Client: What chemical problem does this site on SecB, the preprotein translocase subunit from Micrococcales, pose for a nanobody?

Consultant: It sets a strand edge, with backbone groups available for hydrogen bonding, beside a helix mixing small, greasy and acidic residues. A binder must cover the nonpolar parts without stranding the polar ones. All structures and outcomes here are computed, not measured.

Client: The target sequence is MLPVVELTEIKVYEITGRRIDDPDAAVEPEQSLDVQARGSENWFETRVKLSVDTSEAQLLADVGAVFTFSEPLKVPQVAAGEFVEKVGVMAVYPFLREHIFTTAGRLGVAPPVLGLLRAGTFTIASDQQDSDR

The starting nanobody, numbered sequentially rather than by an antibody scheme, is EVQLVESGGGLVQPGGSLRLSCAASDYETFIFYMGWYRQAPGKGREFVAAIDWGGSTNYADSVKGRFTISRDNSKNTVYLQMNSLRAEDTAVYYCAASDSLRLNKLYWGQGTQVTVSS

The predicted pose of the binder on its target:
Amino acid sequence: MLPVVELTEIKVYEITGRRIDDPDAAVEPEQSLDVQARGSENWFETRVKLSVDTSEAQLLADVGAVFTFSEPLKVPQVAAGEFVEKVGVMAVYPFLREHIFTTAGRLGVAPPVLGLLRAGTFTIASDQQDSDR
Amino acid sequence: EVQLVESGGGLVQPGGSLRLSCAASDYETFIFYMGWYRQAPGKGREFVAAIDWGGSTNYADSVKGRFTISRDNSKNTVYLQMNSLRAEDTAVYYCAASDSLRLNKLYWGQGTQVTVSS
């Protein structure tokens, strides 16, 4: 029997936007995404931070989805990671998209294309090497 | 902030074995990746082995078949079993961990010395 897991809160940690009006300060378009998770026996949070830099603006949304358990649960690492990839990120994604879109609108700039936030499974790279040259 | 504590280094004869361990200090933070790098005197830091949250492992070619990485599901602890040690394995071994699914940031331990010498 599996415990009941409910999405109980969407926490907005940060929403920011800054218009870029100086053509000499323009940067190459860039998107970066950070996915973090934390929890204990009663709750689990998936937190996604999306930074979008365009020639017109710097945009950021940092949002967490908090899930609570119907009974205390010690979640194995594998199950927690699968939950983040398959459920947690997807629960946060609509809020990130909305915040980025509306922030771009408030600044009077074109909304950016969010290519990295497409639905589906995120793949974790495990063979990255650190080069200190 | 995640802090990493290594242990298990030491002096060992060629052909011997050592087991390194590394524990992360924050029990609420989910650690997606843990692994090991090493640095010999006068050389750059090189990848040794990594294990992700799902138990998938990856090894540098120079250690395949001799080293085994494993992870304790209950303790945010990673182990490196080093067998058939050679003089060229002598290095400072650093634990690395990431609390980001996209590997945006690596946390580093202070390192533990492994010396393989007759």

In the first round, how does Y33F+N104F alter recognition? Binder Y33 rests on target I124, and N104 hydrogen-bonds to the backbone of target L33.

Consultant: Predicted recognition worsens greatly, and no reliable pose emerges. Both mutations remove polar groups, but their effects cannot be separated.

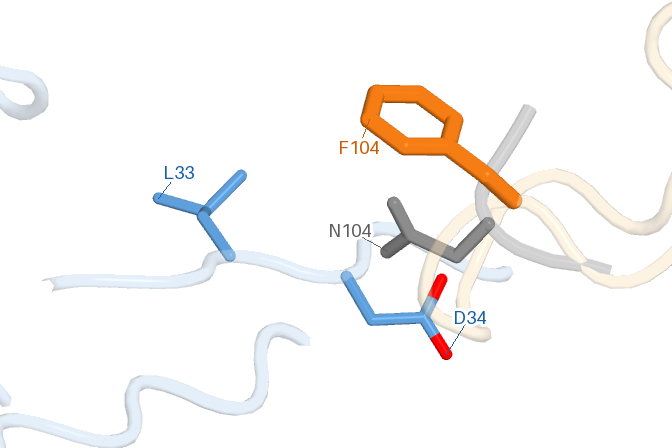
N104F overlaid on the earlier pose near target L33 and D34, with the old side chain gray, the new orange and target residues blue. Only one of the repeated predictions is pictured each time, with dashes for its possible hydrogen bonds; the text counts only contacts that most of the models share.

Client: Does N58E give the target a stronger partner? Binder N58, in CDR2, has no consistent contact.

Consultant: No, a weaker one is predicted. E58 hydrogen-bonds to target S126, but the binder shifts. Extra negative charge may be unwelcome against this acidic target.

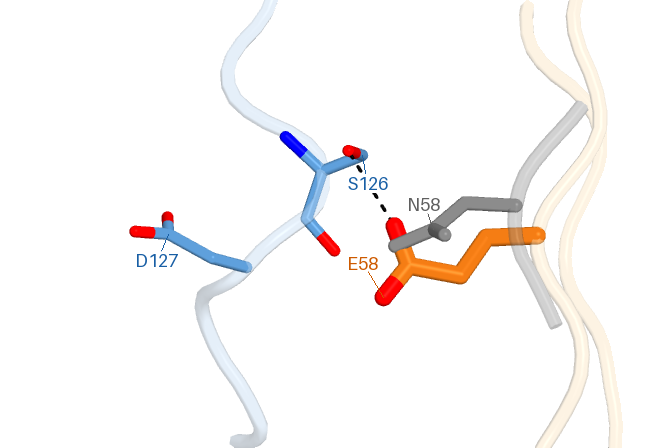
N58E with target S126 and D127.

Client: Does Y33R, replacing the CDR1 ring on target I124, compromise binding?

Consultant: Yes, in the prediction, which finds no dependable pose. Arginine may be a poor substitute for tyrosine against a greasy isoleucine.

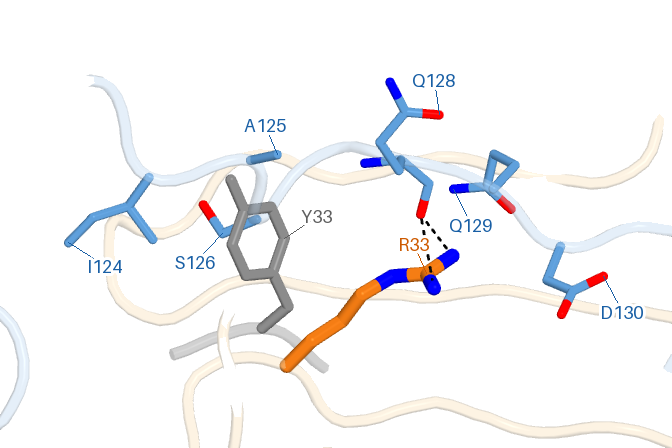
Y33R with target I124, A125, S126 and Q128 to D130.

Client: Tell me whether R102Q gains or loses affinity. Binder R102, in CDR3, only grazes target L33.

Consultant: It gains predicted affinity and becomes the best design so far. Q102 lies against target L33, D34 and V35 and hydrogen-bonds to the V35 backbone. A shorter, neutral amide seems to fit the strand edge better.

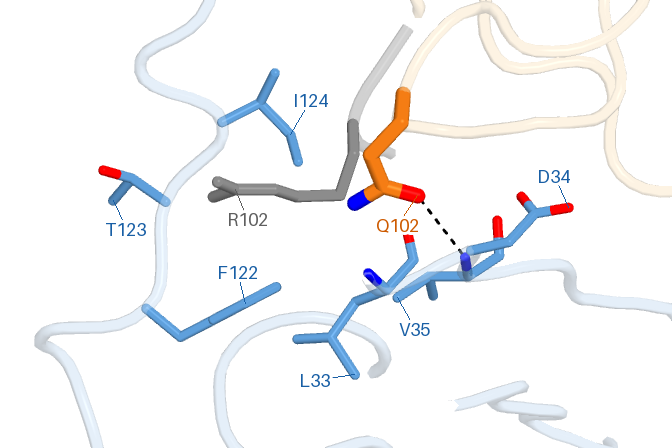
R102Q with target L33 to V35 and F122 to I124.

Client: Does W53Y+N104T+K105R hold the target more firmly? Binder W53 now covers target Q77, G81 and E85, N104 touches and hydrogen-bonds to D34, and K105 has no stable partner.

Consultant: Yes, more firmly in the model, so all three carry forward. In a shifted pose, Y53 covers target V78 and G81 and hydrogen-bonds to E85. T104 keeps the D34 contacts, while R105 forms a salt bridge with D34 and leans on Q36. The charge pairing plausibly helps, though this round isolates nothing.

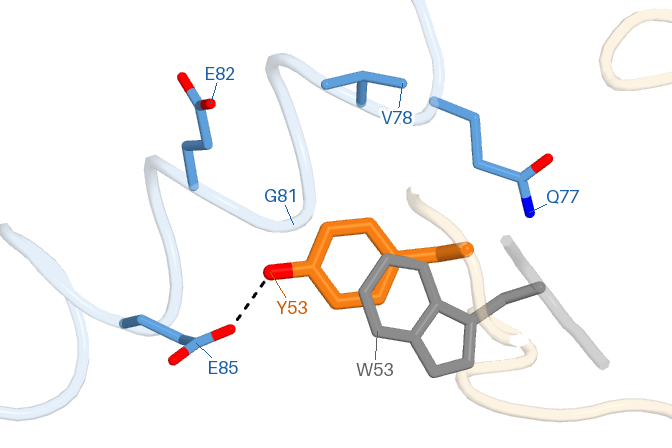
W53Y with target Q77, V78, G81, E82 and E85.

Client: Does F30V+Q102F+R105K weaken binding? Binder F30 pairs backbones with target A37 and nestles against A37, Q77, A80 and G81. Q102 grips L33 to V35, and R105 holds D34 and Q36.

Consultant: Yes, the predicted loss is large, and the pose moves. V30 gives up target Q77 and G81 but reaches F44, F102 touches I124 but lacks the V35 hydrogen bond, and K105 finds no lasting contact. Any of these could contribute.

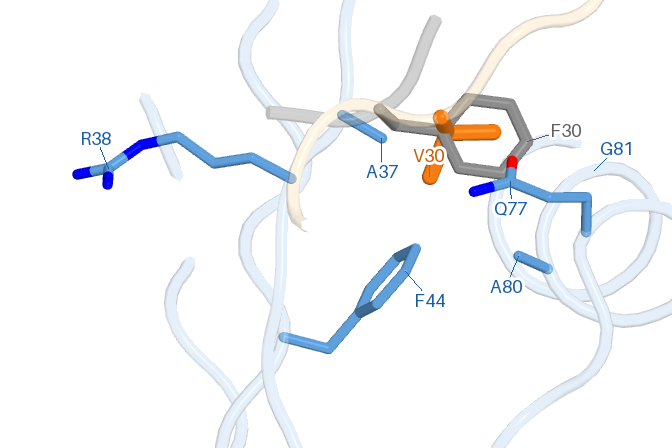
F30V with target A37, R38, F44, Q77, A80 and G81.

Client: How does E28G+G54S+D99E alter recognition? Binder E28 pairs backbones with target G39 and touches W43. G54 brushes V78, and D99 brushes V35 and Q36.

Consultant: Modelled recognition worsens sharply. G28 keeps the backbone bond but loses target W43, and S54 adds little. E99 presses on Q36, which binder R105 leaves as the pose shifts, so the two may compete for room.

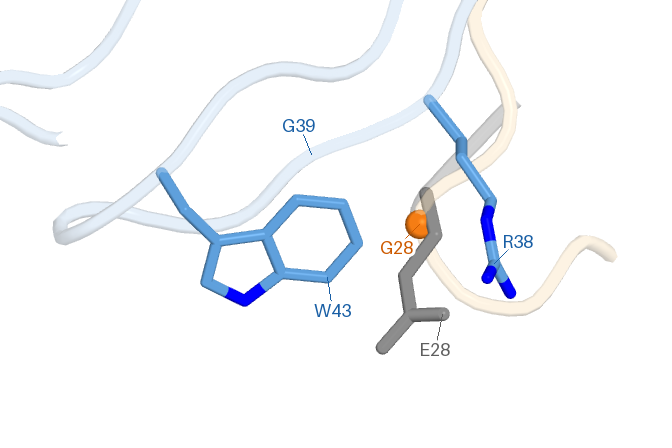
E28G with target R38, G39 and W43.

Client: Does F30V alone make a stronger partner than the best design so far, whose ring bridges the target's strand and helix?

Consultant: No, a weaker one is expected. V30 keeps target A37 and gains F44, but loses Q77, A80 and G81. Valine appears too short to span the gap, although this loss is smaller than with Q102F and R105K added.

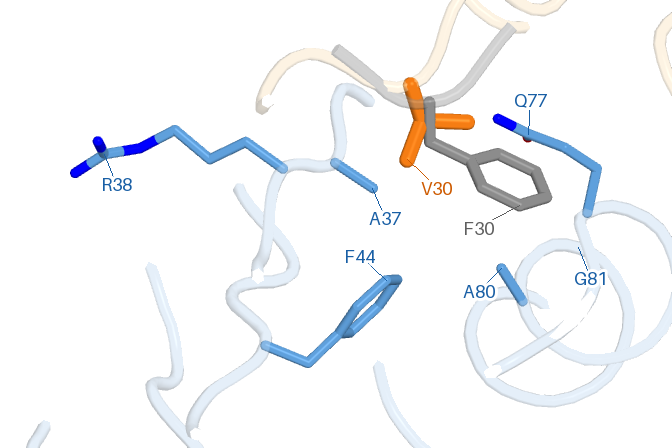
F30V alone with target A37, R38, F44, Q77, A80 and G81.

Client: Does E28S+L103T+T104N compromise binding? Binder E28 touches target G39 and W43, L103 skims A125, and T104 hydrogen-bonds to D34.

Consultant: Yes, severely, by the prediction. S28 retains only the backbone bond, T103 loses its contact, and N104 scarcely reaches target D34. The pose shifts too. These losses may add up, but none can be singled out.

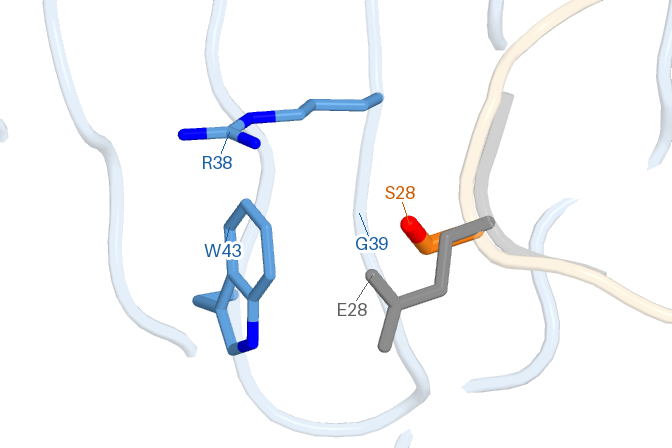
E28S with target R38, G39 and W43.

Client: Does S56R gain or lose affinity? Binder S56, in CDR2, has no regular target contact.

Consultant: Neither; computed affinity is about the same, and S56 stays. R56 just brushes target I124, so its charge apparently finds no partner.

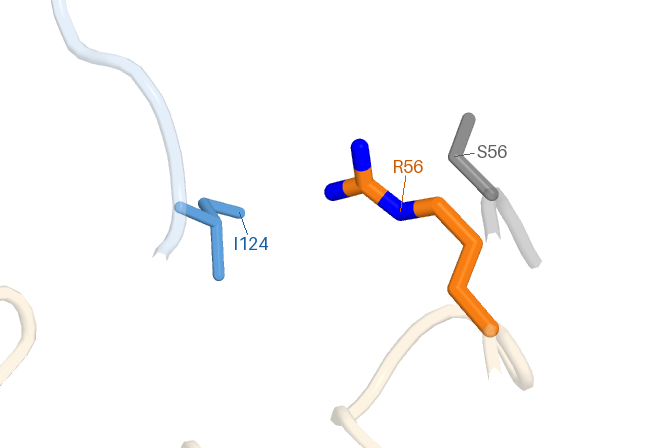
S56R with target I124.

Client: Does Q102F+L103D leave the target bound more firmly? Binder Q102 has its V35 hydrogen bond, and L103 sits lightly against A125.

Consultant: No, far less firmly in the model. F102 touches target L33 and V35 without that bond, D103 has no stable contact, and in the shifted pose binder T104 and R105 lose packing. The missing amide, the added acid or both could be responsible.

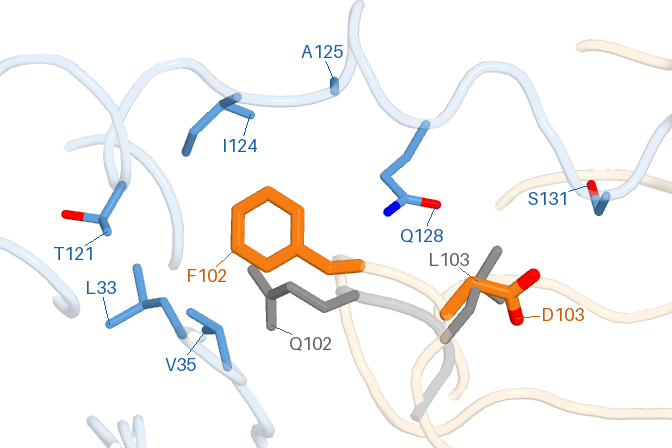
Q102F+L103D with target L33, V35, I124, A125 and nearby residues.

Client: Does Y53L+G54N weaken binding? Binder Y53 covers target V78 and G81 and bonds to E85, while G54 grazes V78.

Consultant: Yes, it is predicted to. L53 touches only target Q77, and N54 skims V78 and I124. A flat ring may cover the helix at G81 better than branched leucine, though N54 confounds the comparison.

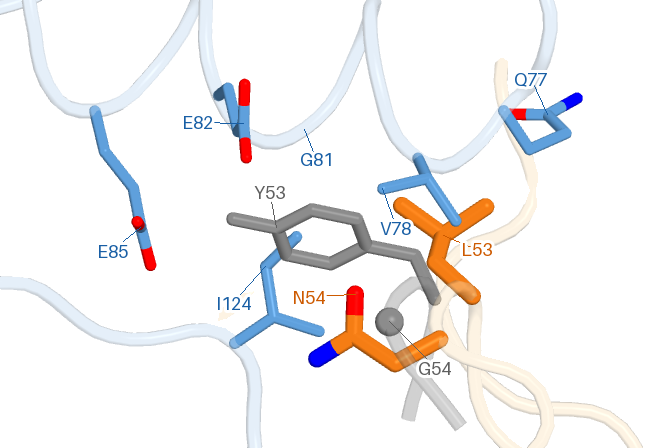
Y53L+G54N with target Q77, V78, G81, E82, E85 and I124.

Client: How does Y53F+G54R alter recognition, starting from those same helix contacts?

Consultant: Predicted recognition improves, making this the best design so far. F53 stays over target G81 without the hydrogen bond, and R54 forms salt bridges with E82 and E85. Pairing with two acids probably outweighs the lost hydroxyl, but neither mutation appears alone.

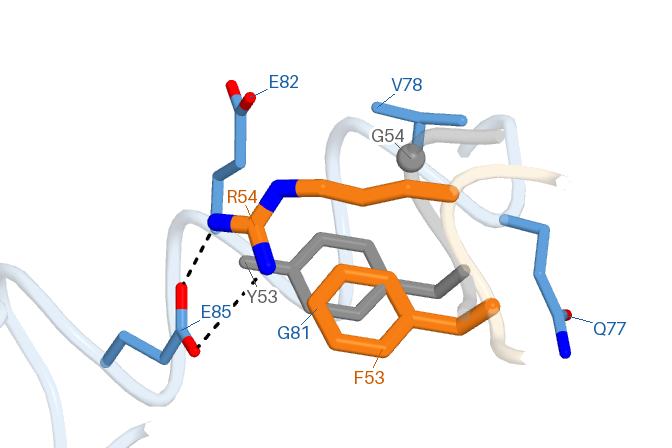
Y53F+G54R with target Q77, V78, G81, E82 and E85.

Client: Does S100E+L101G+R105Y give a stronger partner? Binder S100 and R105 both engage target D34, while L101 pairs backbones with V35 and lies against V35 and F122.

Consultant: No, a much weaker one is predicted, with no trustworthy pose. The combination puts an acid near target D34, removes a positive charge there and strips away a greasy side chain. Each could plausibly hurt.

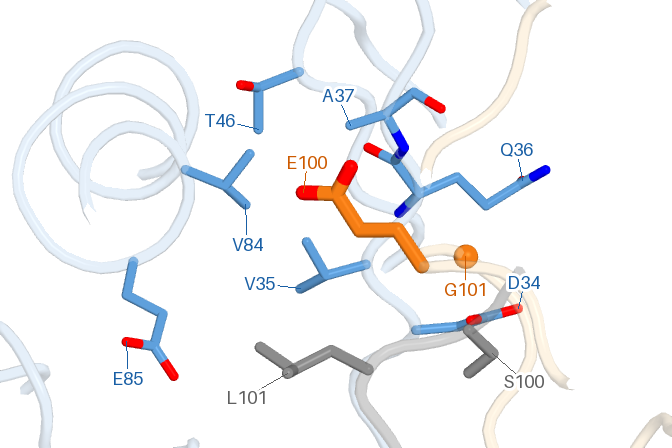
L101G and S100E overlaid on the earlier pose, with target D34 to A37, T46, V84 and E85.

Client: Does R105Y alone compromise binding? The arginine bridges to target D34 and rests on Q36.

Consultant: Yes, modelled binding declines, though less than with the triple. Y105 hydrogen-bonds to target K49 instead, which apparently cannot replace the arginine's contacts.

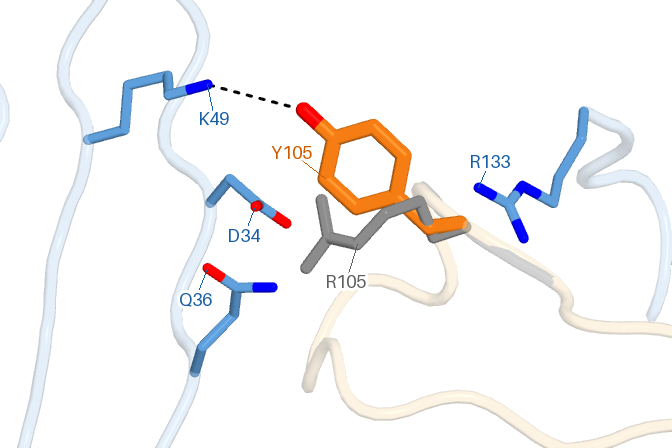
R105Y with target D34, Q36, K49 and R133.

Client: Does Y27H+F53M gain or lose affinity? Binder Y27 hardly touches target G39, and F53 covers G81.

Consultant: It loses predicted affinity. H27 remains marginal, while M53 touches target G81 and E85. The contacts don't explain the loss, and either mutation could be the cause.

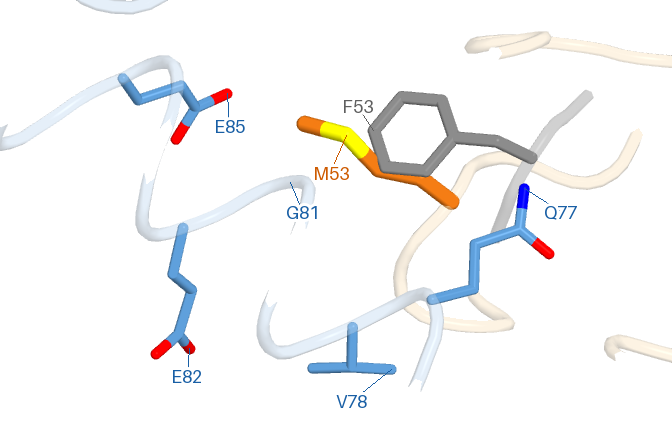
F53M with target Q77, V78, G81, E82 and E85.

Client: Does L103P hold the target more firmly? The leucine makes only glancing contact with target A125.

Consultant: No, less firmly in the prediction. P103 has no lasting contact, and binder Q102 and T104 lose their hydrogen bonds to target V35 and D34. Proline probably distorts the loop that positions them.

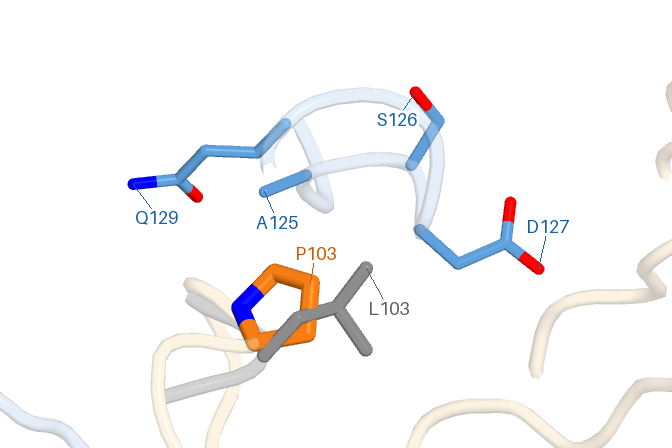
L103P with target A125, S126, D127 and Q129.

Client: Does D99E by itself weaken binding? Binder D99 just skims target V35 and Q36.

Consultant: Yes, the predicted loss is large. E99 settles against target Q36, and binder R105 loses its salt bridge with D34. The longer acid may crowd or divert that arginine.

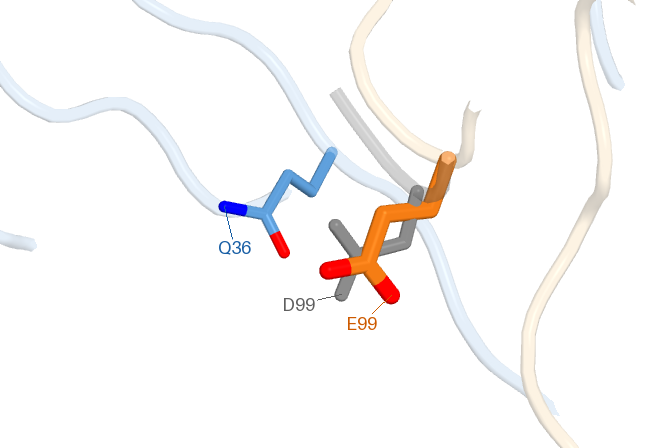
D99E with target Q36.

Client: Which design comes out best overall?

Consultant: The one carrying W53F+G54R+R102Q+N104T+K105R. It is predicted to bind far better than the start, with a confidently modelled interface. Its sequence is EVQLVESGGGLVQPGGSLRLSCAASDYETFIFYMGWYRQAPGKGREFVAAIDFRGSTNYADSVKGRFTISRDNSKNTVYLQMNSLRAEDTAVYYCAASDSLQLTRLYWGQGTQVTVSS

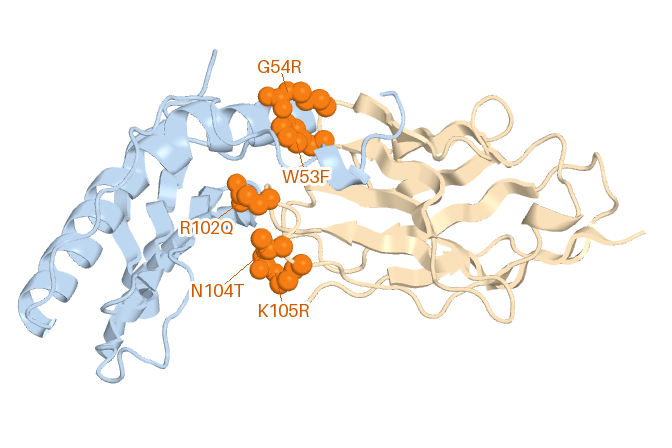
The final complex, with the target pale blue, the binder pale orange and side chains differing from the start as orange spheres.

Client: What does this target want from a binder?

Consultant: The predictions favor backbone pairing along the strand edge, with binder E28, F30 and L101 meeting target G39, A37 and V35. Position 30 suits a large ring that reaches the helix, and 102 a neutral amide that bonds to the V35 backbone. Target D34 is best served by small hydroxyl residues at 100 and 104 and arginine at 105. On the helix, the favored pair is a ring at 53 over G81 and arginine at 54 beside E82 and E85. Several of these preferences rest only on combined mutations.

The predictions also favor keeping binder Y33, and discourage an acid at 58, a longer acid at 99 and proline at 103. Even a residue that hardly touches the target can matter, apparently by letting its neighbours reach their partners.